Researcher: The target is the universal stress protein UspA from Bacillota: MEINKILVGFDGSPSSRKALEYAKELSNKLNSSVTVLTVVRLPDFSQSMDEVEETIEEAQRKIEPLHQEIRETGLKEGMKIATEIVHGHPAEKLISYAKENGFDLIIVGTRGLGGFKKLVIGSVAQKVVSYSAIPVLTVKDGR

The starting design is a 65-residue minibinder: MEELKYPSDEELEKYIEVAKEQGLSGMIVYLPDLGIIIYAPIDPNDPEDVEAFKQLVRAVAEARQ

Where do they meet?

Modeller: The binder's second strand pairs with the target through backbone hydrogen bonds to target Val136, Thr138 and Lys140. Its second helix lies against target Tyr22, Leu26, Leu30, Pro135 and Leu137. Every structure and outcome here is computed, and none is measured.

Researcher: What does glutamate in place of binder Ile38 do? That strand residue rests on target Leu137.

Modeller: The variant ranks far worse, with no reliable placement on the target. A charge probably sits badly against that nonpolar leucine.

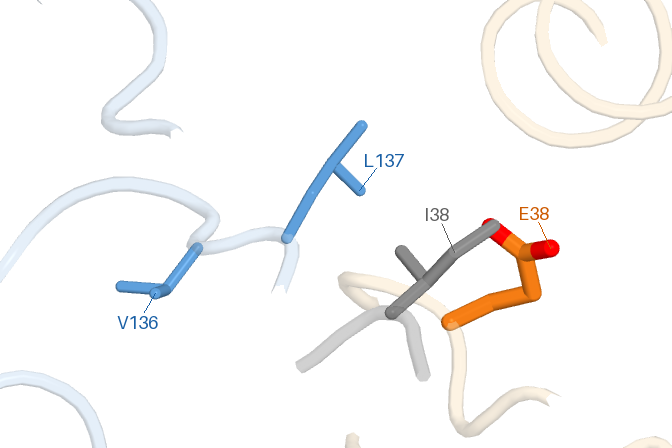
Glutamate in place of binder Ile38, overlaid on the earlier pose near target Val136 and Leu137, with the old side chain gray, the new orange and target residues blue. Only one of the repeated predictions is pictured each time, with dashes for its possible hydrogen bonds; a bond that most other predictions lack is treated as absent in the text.

Researcher: And glutamine in place of binder Ile36, which touches target Tyr22 and Leu137 from the same strand?

Modeller: Predicted binding is weaker, and the pose is uncertain. A polar amide likely suits this hydrophobic patch less well.

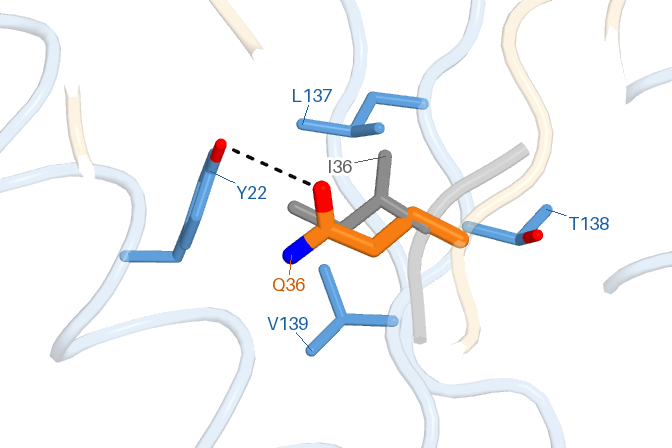
Glutamine in place of binder Ile36, near target Tyr22 and Leu137.

Researcher: Binder Pro41 meets the target loop at Ala133, Ile134 and Pro135, while binder Phe53, in the second helix, has no consistent contact. What about aspartate in place of each?

Modeller: That comes out behind, without a dependable pose. It may lose loop packing, disturb the binder's fold, or both.

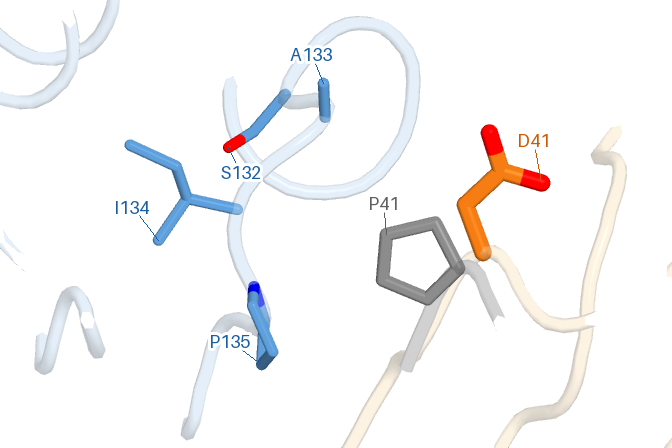
Aspartate in place of binder Pro41, near target Ala133, Ile134 and Pro135.

Researcher: In the binder's second helix, take glycine in place of Glu48 and isoleucine in place of Val60. Only the valine has steady contacts, with target Tyr22, Leu26 and Leu137.

Modeller: The pair ranks worse, and its position is unresolved. Glycine could loosen the helix, or isoleucine could crowd the interface.

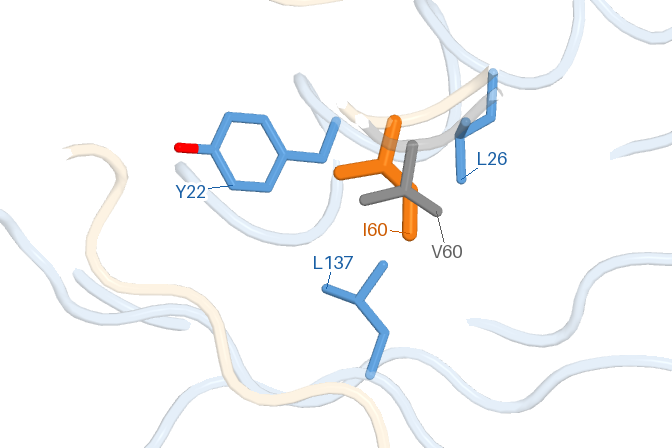
Isoleucine in place of binder Val60, near target Tyr22, Leu26 and Leu137.

Researcher: What of valine in place of binder Ile38, beside target Leu137, with lysine in place of binder Tyr39, which covers target Val129, Val136 and Thr138?

Modeller: Predicted binding is weaker, and no clear pose emerges. Putting a charge on that largely nonpolar surface is a plausible cause, though the mutations are not separated.

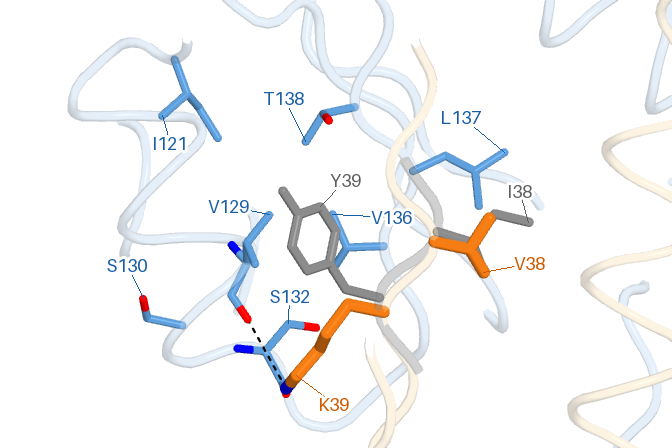
Lysine in place of binder Tyr39 and valine in place of binder Ile38, near target Val129, Val136 and Leu137.

Researcher: And threonine in place of binder Ile37, whose backbone pairs with target Thr138?

Modeller: It ranks better than the starting design and becomes the baseline. The same backbone hydrogen bond remains, so the contacts don't explain the gain. Threonine may suit a partly exposed strand position.

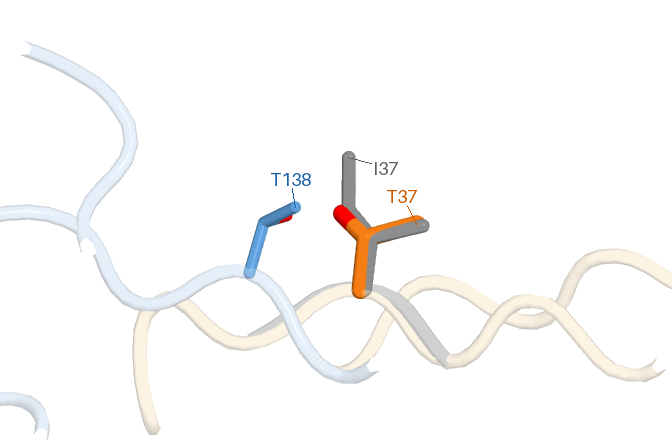
Threonine in place of binder Ile37, beside target Thr138.

Researcher: How about leucine in place of binder Ala40 and tyrosine in place of binder Pro41? Both originals touch target Pro135, and the binder's proline also reaches target Ala133 and Ile134.

Modeller: The variant falls far behind and cannot be placed with confidence. Two bulky side chains may not fit against this loop.

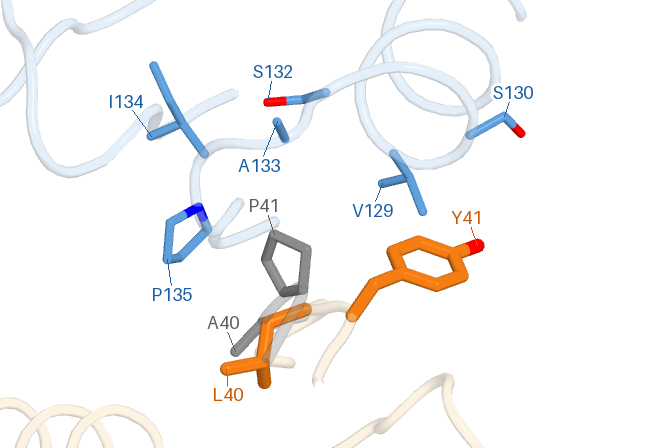
Tyrosine in place of binder Pro41 and leucine in place of binder Ala40, near target Ala133, Ile134 and Pro135.

Researcher: Binder Leu56 reaches target Pro135 from the second helix. What happens with valine in its place?

Modeller: Predicted binding is far weaker, with no trustworthy pose. Valine is shorter and less suited to helices, so both reach and fold may suffer.

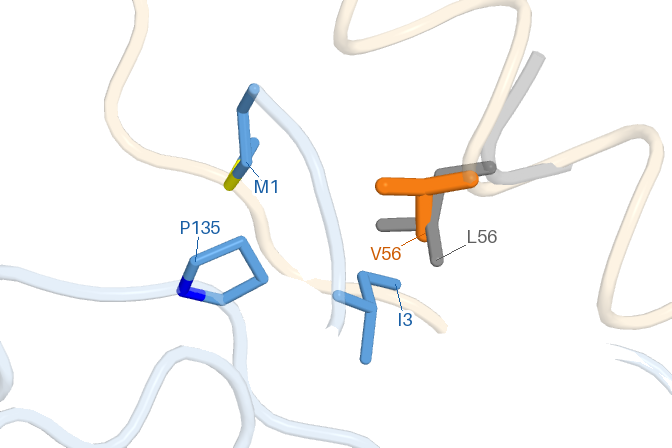
Valine in place of binder Leu56, near target Met1, Ile3 and Pro135.

Researcher: And leucine in place of binder Tyr39, over target Val129, Val136 and Thr138?

Modeller: It ranks far worse, leaving the binding mode unclear. Together with the lysine variant, this suggests that the surface favors a broad aromatic side chain, and that being hydrophobic is not enough.

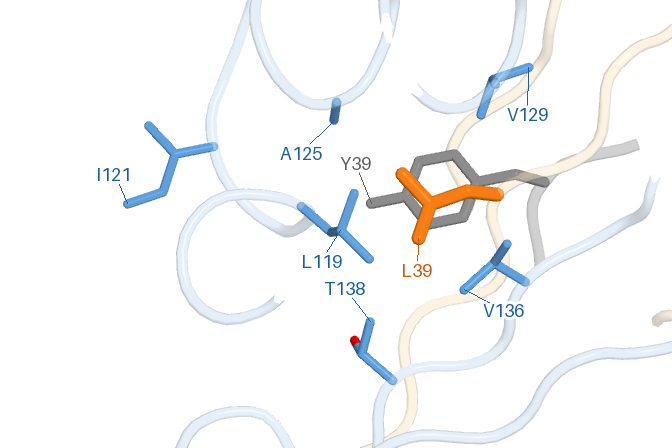
Leucine in place of binder Tyr39, near target Val129, Val136 and Thr138.

Researcher: Consider glutamate in place of Tyr15 in the binder's first helix, and alanine in place of Met27 in its first strand. Neither original steadily touches the target.

Modeller: The pair comes out ahead in the prediction, and both join the baseline. The new residues make no lasting target contact either, so any explanation, such as a better-settled fold, is speculative.

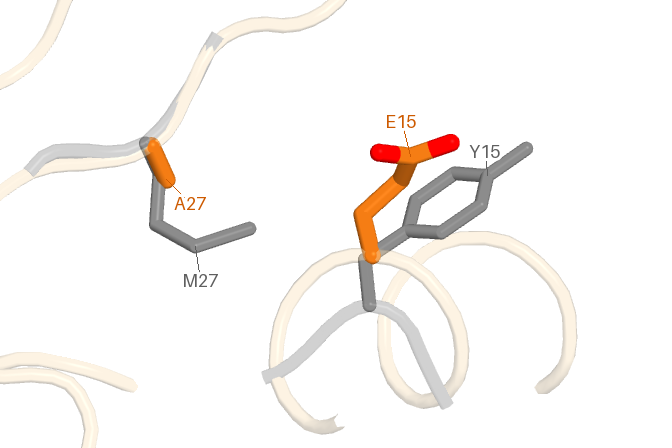
Glutamate in place of binder Tyr15 and alanine in place of binder Met27, with no target residue close enough to draw.

Researcher: What about just leucine in place of binder Pro41, against target Ala133, Ile134 and Pro135?

Modeller: That ranks far worse. Leucine touches only target Ala133, which suggests that proline's compact ring fits the loop more closely.

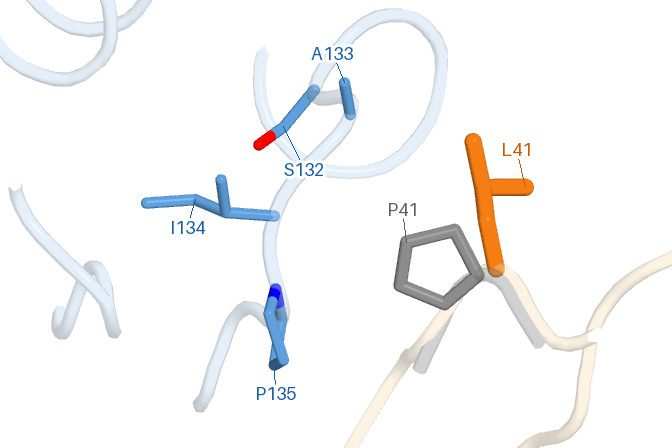
Leucine in place of binder Pro41, near target Ala133, Ile134 and Pro135.

Researcher: Suppose we have methionine in place of binder Glu15, away from the interface, and isoleucine in place of binder Val60, against target Tyr22, Leu26 and Leu137.

Modeller: Predicted binding is weaker. Isoleucine keeps the valine's contacts, but binder Ile38 loses target Leu137 and binder Ala59 loses target Leu30. Extra bulk may push its neighbors away, although neither variant containing Ile60 isolates that mutation.

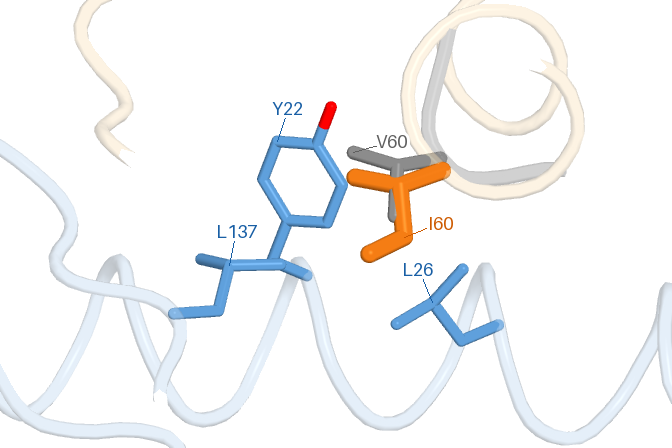
Isoleucine in place of binder Val60, beside target Tyr22, Leu26 and Leu137.

Researcher: And aspartate in place of binder Pro41, on the target loop, with valine in place of binder Ile42, a loop residue without steady contacts?

Modeller: The variant comes out behind. Neither new residue holds on to the target, so lost proline packing is again a likely cause.

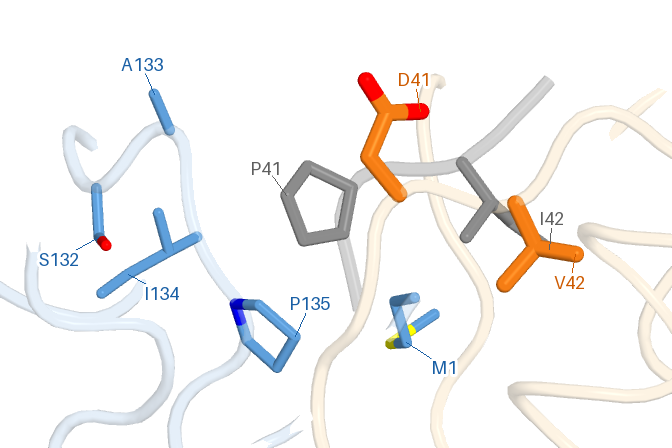
Aspartate in place of binder Pro41 and valine in place of binder Ile42, near target Met1, Ala133 and Pro135.

Researcher: What about valine in place of binder Ile38, on target Leu137, with isoleucine in place of binder Ala59, which meets target Leu30 from the second helix?

Modeller: Predicted binding is stronger, and both mutations carry forward. Each keeps its partner, though binder Tyr39 loses contact with target Thr138. Isoleucine may fill the space beside target Leu30 better while valine keeps the strand position nonpolar, but neither earns the credit alone.

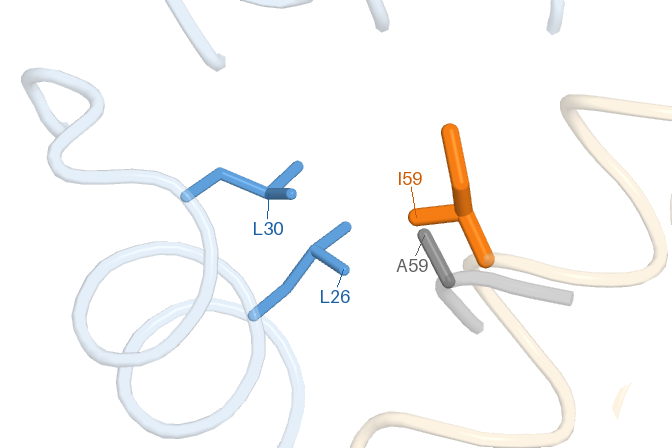
Isoleucine in place of binder Ala59, near target Leu26 and Leu30.

Researcher: In the binder's tail, take leucine in place of Ala63 and glutamate in place of Arg64. In the baseline, the alanine touches target Tyr22 and Leu26. The arginine rests on target Tyr22, forms a salt bridge with target Glu25 and lies near the like-charged target Lys18.

Modeller: This ranks better and becomes the baseline. Binder Leu63 spans target Tyr22, Glu25, Leu26 and Lys29. Binder Glu64 makes a backbone hydrogen bond to target Glu25, despite their like charges. Target Tyr22 now packs and hydrogen-bonds with binder Leu34 instead of Val60, and binder Ile36 loses target Val139. Broader packing or less repulsion from target Lys18 may outweigh the lost salt bridge.

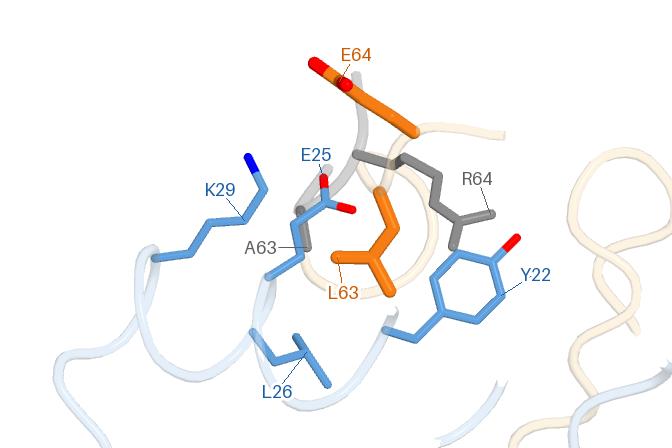
Leucine in place of binder Ala63 and glutamate in place of binder Arg64, near target Tyr22, Glu25, Leu26 and Lys29.

Researcher: And alanine in place of binder Leu63, on that same target helix, with serine in place of binder Ala40, on target Pro135?

Modeller: It comes out behind, so the baseline stands. Serine still touches target Pro135, but alanine misses target Glu25 and Lys29. Target Tyr22 returns from binder Leu34 to Val60, binder Ile36 regains target Val139, and binder Ala52 loses target Met1. The reversal suggests that leucine shapes the packing here, though serine may share the cost.

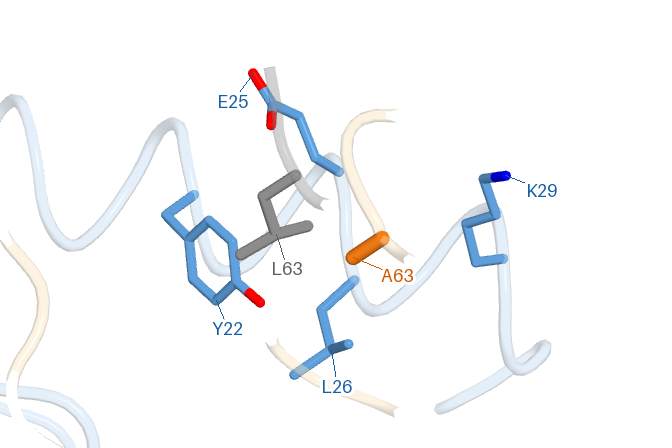
Alanine in place of binder Leu63, near target Tyr22, Glu25, Leu26 and Lys29.

Researcher: Which design is best overall?

Modeller: The binder carrying Glu15, Ala27, Thr37, Val38, Ile59, Leu63 and Glu64. It ranks far better than the start and has a confidently predicted interface: MEELKYPSDEELEKEIEVAKEQGLSGAIVYLPDLGITVYAPIDPNDPEDVEAFKQLVRIVAELEQ

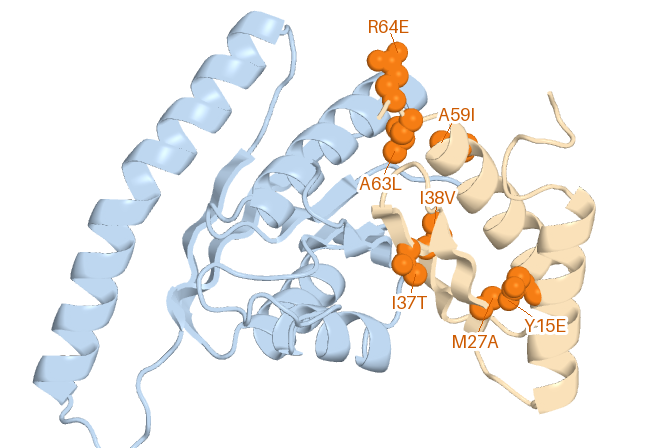
The whole final complex, with the target pale blue, the binder pale orange and side chains that differ from the start as orange spheres.

Researcher: So what does this target want from a binder?

Modeller: The predictions favor a strand paired with target Val136, Thr138 and Lys140. Along it, they favor nonpolar side chains at binder positions 36 and 38 for target Leu137, threonine at 37, tyrosine at 39, and a small alanine followed by proline at 40 and 41 against the target loop. On the binder's helix and tail, they favor leucine at 56, valine at 60 and larger hydrophobic residues at 59 and 63, though the evidence for 40, 59, 60 and 63 comes only from paired mutations. They argue against polar or charged groups facing target Leu137, shortening binder Leu56, and replacing binder Tyr39 or Pro41.